# Refining an antibody Fv against FeoA

FeoA is a small protein of the bacterial ferrous iron transport system, and the target here came from Eubacteriales. Its binding site combined helix, strand and loop, with exposed hydrophobic side chains next to positively charged ones.

Target sequence: MLLSLAPLGDVHQVKAIWAGDKVKNALEEAGITVDCELVVVLRPCEDSLIVRVKDKRIAISGALARKIIV

Starting Fv: VH: QVQLVQSGAEVKKPGASVKVSCKASGYTFTDYFMHWVRQAPGQGLEWMGRIDPDDDDKKYAPRLQDRVTMTRDTSTSTVYMELSSLRSEDTAVYYCARSAVEEGMDYWGQGTTVTVSS VL: DVVMTQSPLSLPVTLGQPASISCKSSQSLEDSNIPTFLHWFQQRPGQSPRRLIYKISERSSGVPDRFSGSGSGTDFTLKISRVEAEDVGVYYCMQENPHSSTFGQGTRLEIK

Residues are numbered sequentially along each chain, not by an antibody convention. All structures and binding outcomes described here came from computation, and none from experiment.

In the starting model, both antibody chains gathered around target Trp18 and Ile69, while heavy-chain aspartates faced target Arg66 and Lys67. Each mutant was built from and compared with the baseline, meaning the best design at that point.

## Mutant 1: heavy-chain V101E / light-chain N97A

Heavy-chain Val101, in CDR-H3, lay against target Leu2, Trp18, Lys67 and Ile69, while light-chain Asn97, in CDR-L3, grazed target Trp18. Replacing them with glutamate and alanine gave a large predicted loss, and the baseline stood. No reliable bound model emerged. A charge on that hydrophobic patch was the likely cause, although the alanine could have contributed.

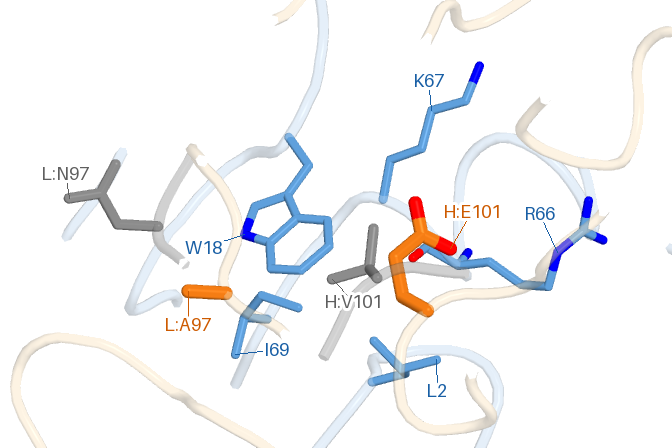
Heavy-chain V101E / light-chain N97A, with old side chains gray, new ones orange, and target Leu2, Trp18, Arg66, Lys67 and Ile69 blue. Here and below, any dashes link polar atoms that lie close in one sampled model; the text goes by what most predictions agree on, which may be fewer bonds.

## Mutant 2: heavy-chain D31L/D52Y

Heavy-chain Asp31 (CDR-H1) and Asp52 (CDR-H2) formed salt bridges with target Arg66 and Lys67, respectively. With leucine and tyrosine in their places, the mutant greatly underperformed in silico and was discarded. Its position on FeoA was uncertain. Both replacements removed a complementary charge, so either might have been responsible.

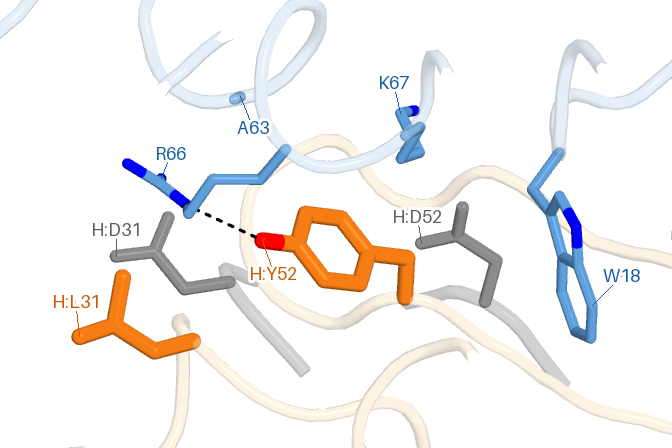
Heavy-chain D31L/D52Y near target Trp18, Ala63, Arg66 and Lys67.

## Mutant 3: heavy-chain F33W/E102D

Heavy-chain Phe33, resting on target Trp18, became tryptophan, and heavy-chain Glu102, touching target Leu2, became aspartate. The pair was predicted to weaken binding severely and was dropped. Without a dependable structure, the cost of a larger ring could not be distinguished from that of a shorter acid.

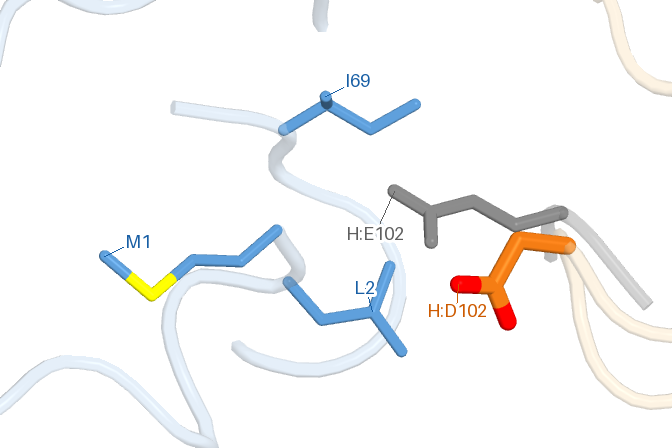
Heavy-chain E102D beside target Met1, Leu2 and Ile69.

## Mutant 4: heavy-chain F33L/D57G

Leucine replaced heavy-chain Phe33 against target Trp18, and glycine replaced heavy-chain Asp57 against target Gly20. A predicted loss left the baseline unchanged.

The leucine still met target Trp18, but the glycine scarcely reached target Gly20. Light-chain Phe37 also lost target Trp18, although heavy-chain Asp55 gained a salt bridge to target Lys67. Thinner packing probably outweighed that new pairing.

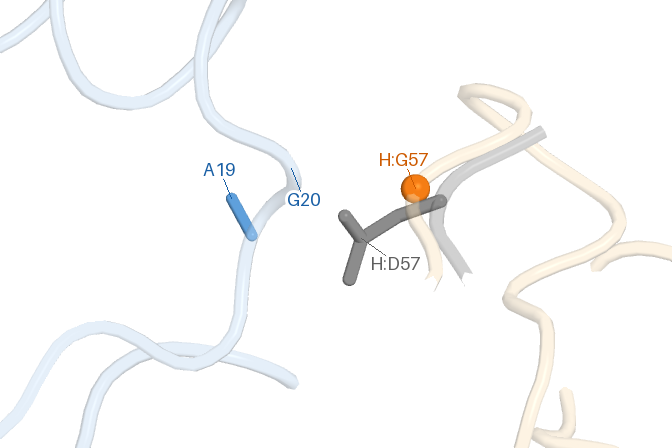
Heavy-chain D57G beside target Ala19 and Gly20.

## Mutant 5: heavy-chain V101L / light-chain P35F

These replacements enlarged heavy-chain Val101, on the hydrophobic patch, and light-chain Pro35, which touched target Lys15, Ala16 and Ile69 from CDR-L1. They were predicted to destabilize the complex and were not kept. Both new side chains retained the old partners, so the contacts did not explain the result.

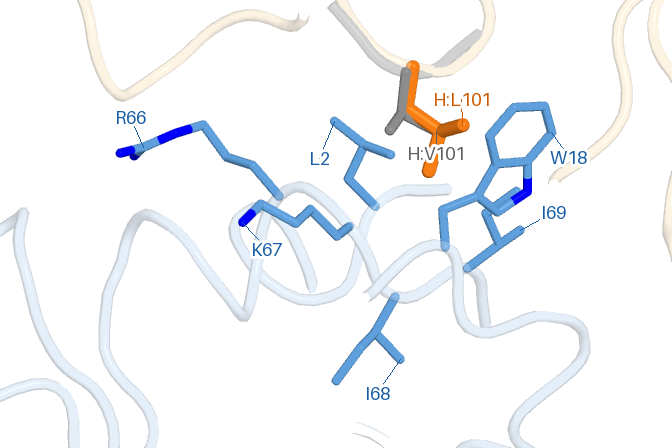
Heavy-chain V101L among target Leu2, Trp18, Lys67 and Ile69.

## Mutant 6: heavy-chain V101D

Aspartate alone replaced heavy-chain Val101 amid target Leu2, Trp18, Lys67 and Ile69. The predicted loss was large, and valine stayed. No credible complex was obtained. As mutant 1 had suggested, an acid seemed ill suited here despite the nearby lysine, probably because burying a carboxylate strips away its water.

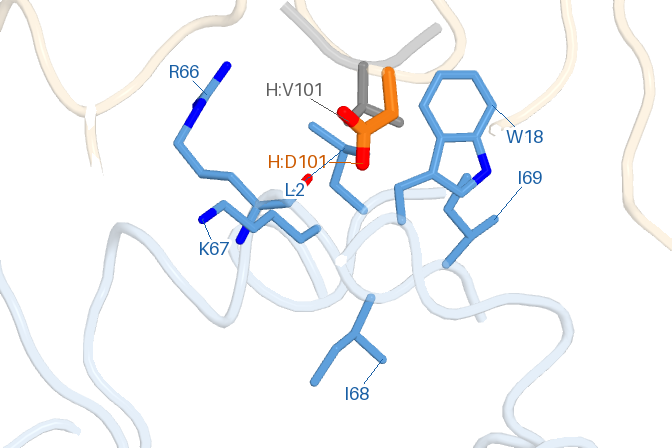
Heavy-chain V101D among target Leu2, Trp18, Lys67 and Ile69.

## Mutant 7: heavy-chain D52Y

Heavy-chain Asp52, the salt-bridge partner of target Lys67, became tyrosine with no accompanying replacement. This mutant underperformed sharply in silico and was set aside. It could not be placed reliably, perhaps owing to lost charge, added bulk or both. The tyrosine thus sufficed to explain mutant 2, leaving the effect of heavy-chain D31L unknown.

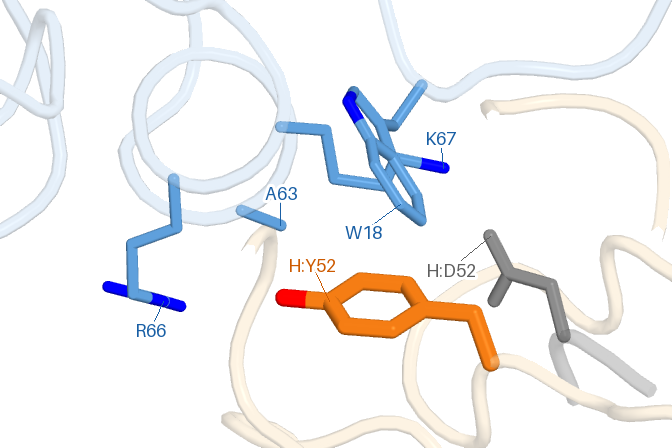
Heavy-chain D52Y near target Trp18, Ala63, Arg66 and Lys67.

## Mutant 8: light-chain E96Y

In CDR-L3, light-chain Glu96 leaned on target Trp18. Tyrosine there was predicted to weaken binding, so the baseline held. The new ring found no lasting partner, and light-chain Phe37 lost its contact with target Trp18. The extra bulk may have disturbed the residues surrounding the indole.

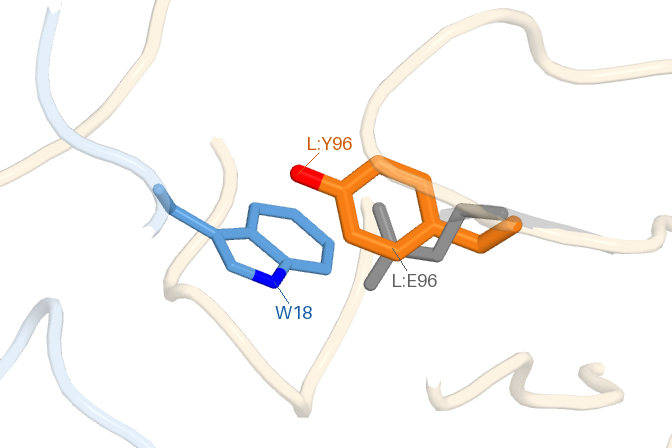
Light-chain E96Y beside target Trp18.

## Mutant 9: heavy-chain D55E

Heavy-chain Asp55, in CDR-H2, hydrogen-bonded to the backbone of target Gly20 and touched target Val23. Lengthening it to glutamate was predicted to strengthen binding, and this mutant became the baseline.

The glutamate kept both interactions, added packing against target Ala19 and formed a salt bridge with target Lys67, although light-chain Pro35 lost target Ile69. An extra methylene apparently let the acid reach the lysine without giving up the loop.

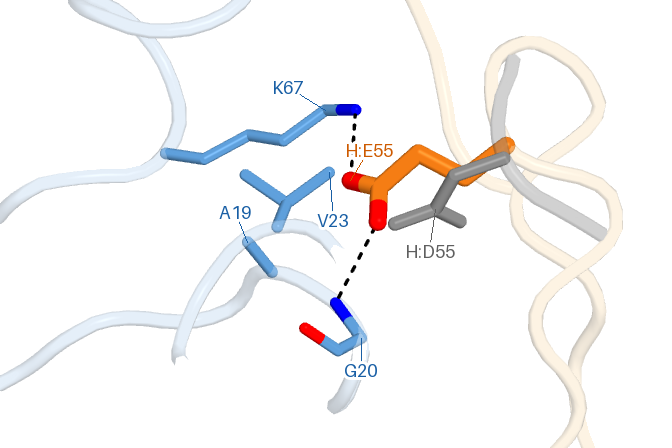
Heavy-chain D55E with target Ala19, Gly20, Val23 and Lys67.

## Mutant 10: heavy-chain V101Y / light-chain P98Y

Tyrosines replaced heavy-chain Val101, then touching target Leu2, Trp18 and Ile69, and light-chain Pro98, also against target Trp18. The pair was predicted to destabilize the complex greatly and was rejected. The bound arrangement remained unresolved. Crowding around the tryptophan was plausible, but neither ring could be blamed individually.

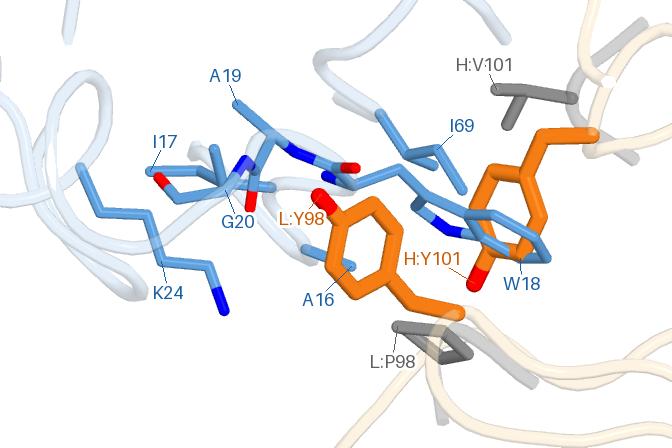
Heavy-chain V101Y / light-chain P98Y, laid onto the earlier design's pose, near target Ala16, Trp18, Gly20 and Ile69.

## Mutant 11: heavy-chain D31F

Phenylalanine replaced heavy-chain Asp31, the acid paired with target Arg66. The mutant outperformed the baseline in silico and took its place.

The ring lay across target Gly62, Ala63 and Arg66, and its backbone hydrogen-bonded to that arginine. Heavy-chain Tyr32, Phe33 and Asp54 gained packing against target Arg66, Lys67 and Ala63, respectively, while light-chain Pro35 lost target Lys15. Broad coverage of the helix was probably worth more than a salt bridge competing with water.

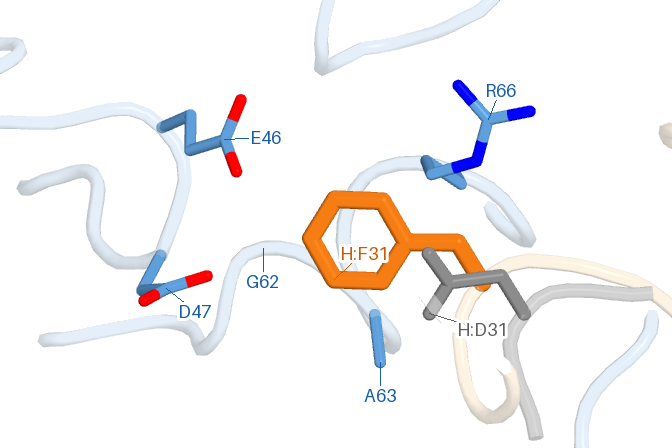
Heavy-chain D31F with target Glu46, Asp47, Gly62, Ala63 and Arg66.

## Mutant 12: heavy-chain D54G/E102D

Heavy-chain Asp54 touched target Ala63 and paired with target Lys67, while heavy-chain Glu102 rested on target Leu2. Shortening both produced a large predicted loss, and neither replacement was retained.

The glycine made no persistent contact, and the new aspartate only brushed target Leu2 and Ile69. A new hydrogen bond from heavy-chain Tyr32 to target Arg66 evidently did not compensate. Heavy-chain E102D had also appeared in mutant 3, but was never tested alone.

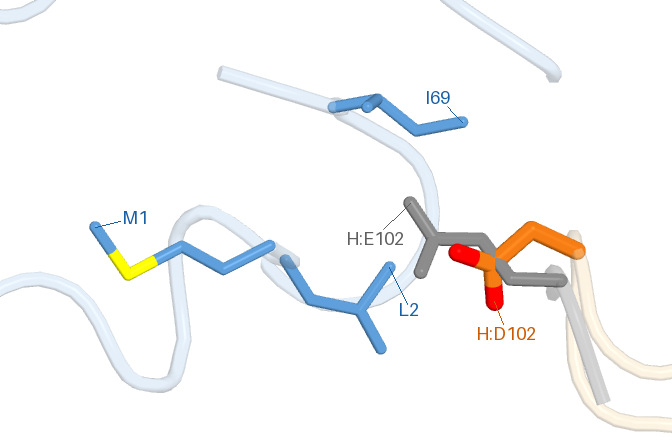
Heavy-chain E102D near target Met1, Leu2 and Ile69.

## Mutant 13: light-chain N33H

Light-chain Asn33, in CDR-L1, had no consistent contact with FeoA. Histidine left predicted binding essentially unchanged, and the baseline was kept. The imidazole merely skimmed target Val34, suggesting that it lay too far out to matter.

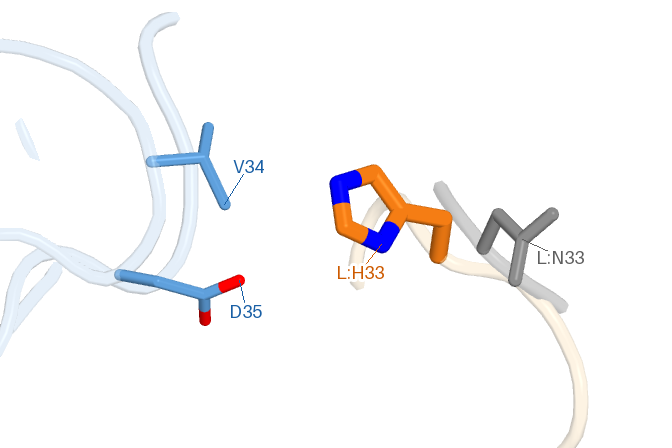
Light-chain N33H near target Val34 and Asp35.

## Mutant 14: heavy-chain T30L/E55L

Leucines replaced heavy-chain Thr30, which grazed target Ala63, and heavy-chain Glu55, which engaged target Ala19, Gly20, Val23 and Lys67. In silico, the mutant underperformed by a wide margin and went no further.

Heavy-chain Leu30 made only glancing contacts. Heavy-chain Leu55 touched target Val23 and Lys67 but supplied neither the hydrogen bond nor the salt bridge, and CDR-H1 lost interactions with target Gly62 and Arg66. The missing carboxylate was a likely cause, though a disturbed CDR-H1 was also possible.

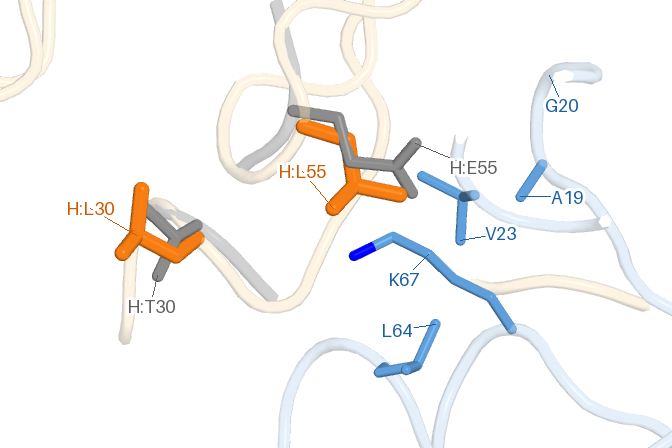
Heavy-chain T30L/E55L with target Ala19, Gly20, Val23, Leu64 and Lys67.

## Mutant 15: heavy-chain Y32R

Heavy-chain Tyr32 lay against target Arg66. Replacing it with arginine was roughly neutral in silico, so tyrosine remained. The mutant brought like charges together and lost the backbone hydrogen bond between heavy-chain Phe31 and target Arg66. The contacts did not reveal why this cost so little.

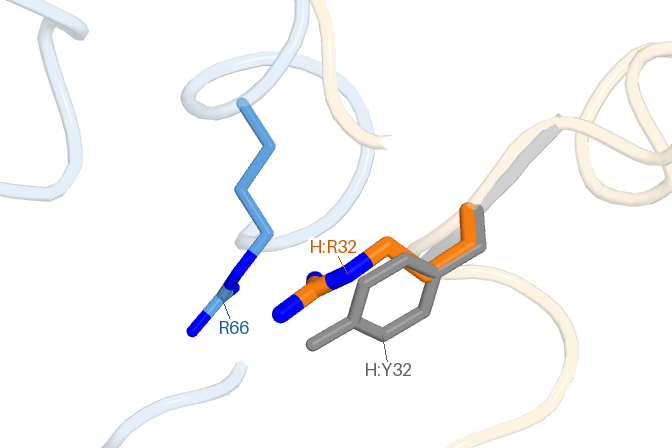
Heavy-chain Y32R beside target Arg66.

## Mutant 16: heavy-chain V101P / light-chain E96D

Proline replaced heavy-chain Val101 against target Leu2, Trp18, Lys67 and Ile69, and aspartate replaced light-chain Glu96 against target Trp18. Together they were predicted to stabilize the complex, and both entered the baseline.

The proline kept the hydrophobic partners but not the lysine, and the aspartate still touched the tryptophan. Heavy-chain Glu102 shifted from target Leu2 to Met1, packing there and hydrogen-bonding to its backbone, while heavy-chain Tyr32 gained a hydrogen bond to target Arg66. Proline may have fixed CDR-H3 in a favorable shape, but the credit belonged to the pair.

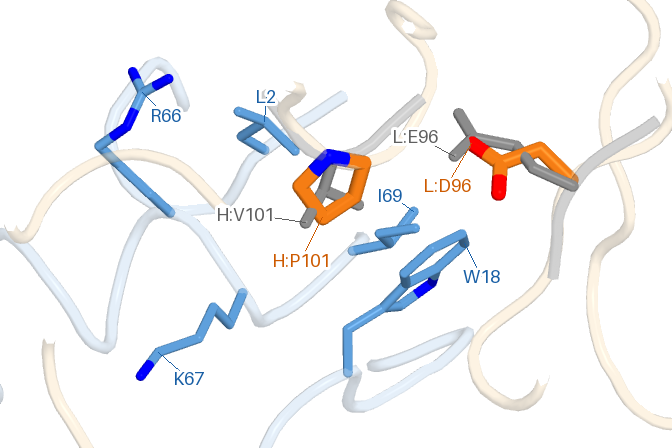
Heavy-chain V101P / light-chain E96D with target Leu2, Trp18, Arg66, Lys67 and Ile69.

## Mutant 17: heavy-chain A100L/E103Y

In CDR-H3, heavy-chain Ala100 and Glu103 hardly reached target Arg66 and Leu2, respectively. Leucine and tyrosine brought a predicted gain and were carried forward.

Both new side chains pressed against target Leu2, and the leucine also met target Arg66. Heavy-chain Glu102 regained target Leu2. Meanwhile, target Arg66 lost its hydrogen bonds to heavy-chain Phe31 and Tyr32, along with its packing against the latter. Fuller burial of target Leu2 probably outweighed those losses.

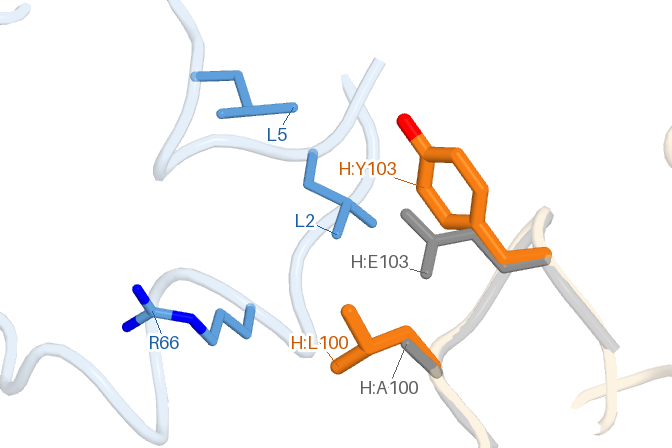
Heavy-chain A100L/E103Y with target Leu2, Leu5 and Arg66.

## Mutant 18: heavy-chain F31K

Heavy-chain Phe31 by now contacted target Glu46, Asp47, Ala63 and Arg66. Lysine in its place was predicted to weaken binding and was not adopted.

The lysine formed a salt bridge with target Asp47 and still touched target Arg66, but heavy-chain Asp54 and Pro101 lost target Ala63 and Leu2, respectively. As in mutant 11, aromatic packing seemed to suit this position better than an ion pair.

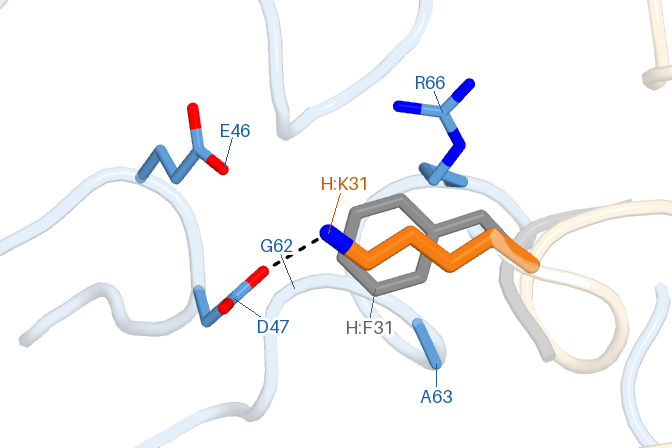
Heavy-chain F31K with target Glu46, Asp47, Gly62, Ala63 and Arg66.

## The resulting design

Mutant 17 was the best design overall. It carried heavy-chain D31F/D55E/A100L/V101P/E103Y and light-chain E96D, far outperformed the starting Fv in silico, and had a confidently modelled interface.

Final Fv: VH: QVQLVQSGAEVKKPGASVKVSCKASGYTFTFYFMHWVRQAPGQGLEWMGRIDPDEDDKKYAPRLQDRVTMTRDTSTSTVYMELSSLRSEDTAVYYCARSLPEYGMDYWGQGTTVTVSS VL: DVVMTQSPLSLPVTLGQPASISCKSSQSLEDSNIPTFLHWFQQRPGQSPRRLIYKISERSSGVPDRFSGSGSGTDFTLKISRVEAEDVGVYYCMQDNPHSSTFGQGTRLEIK

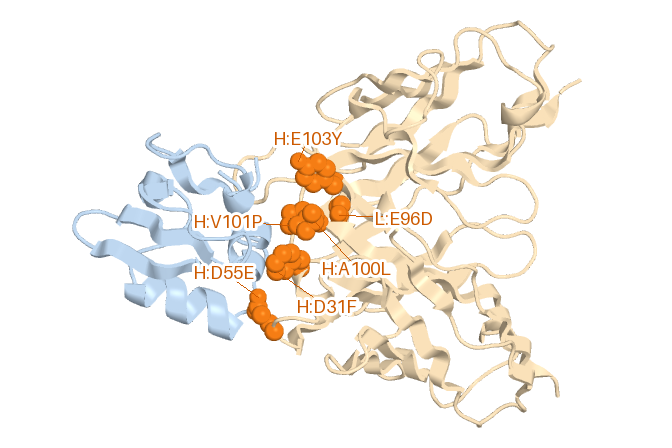
The whole final complex, with FeoA pale blue, the Fv pale orange and side chains that differ from the start as orange spheres.

## What FeoA asks of a binder

The predictions favored close nonpolar packing over target Leu2, Trp18 and Ile69. Heavy-chain position 101 suited a compact residue, either valine or, in combination with light-chain Asp96, proline. Larger side chains fitted on its flanks, where heavy-chain Leu100 and Tyr103 together covered target Leu2. Heavy-chain Phe33 and Arg50 and light-chain Phe37, Asp96 and Pro98 surrounded target Trp18.

The target's neighboring basic residues preferred different partners in these models. Target Lys67 favored acids at heavy-chain positions 52, 54 and 55, with glutamate at 55 long enough to engage both that lysine and the backbone of target Gly20. Beside target Arg66, phenylalanine at heavy-chain position 31 did better than either aspartate or lysine.

The clearest things to avoid, according to the predictions, were an acid at heavy-chain position 101 and tyrosine at heavy-chain position 52 or light-chain position 96. Paired replacements also argued, less directly, against enlarging heavy-chain residue 101, replacing heavy-chain Phe33, shortening heavy-chain Glu102 or removing the other CDR-H2 acids.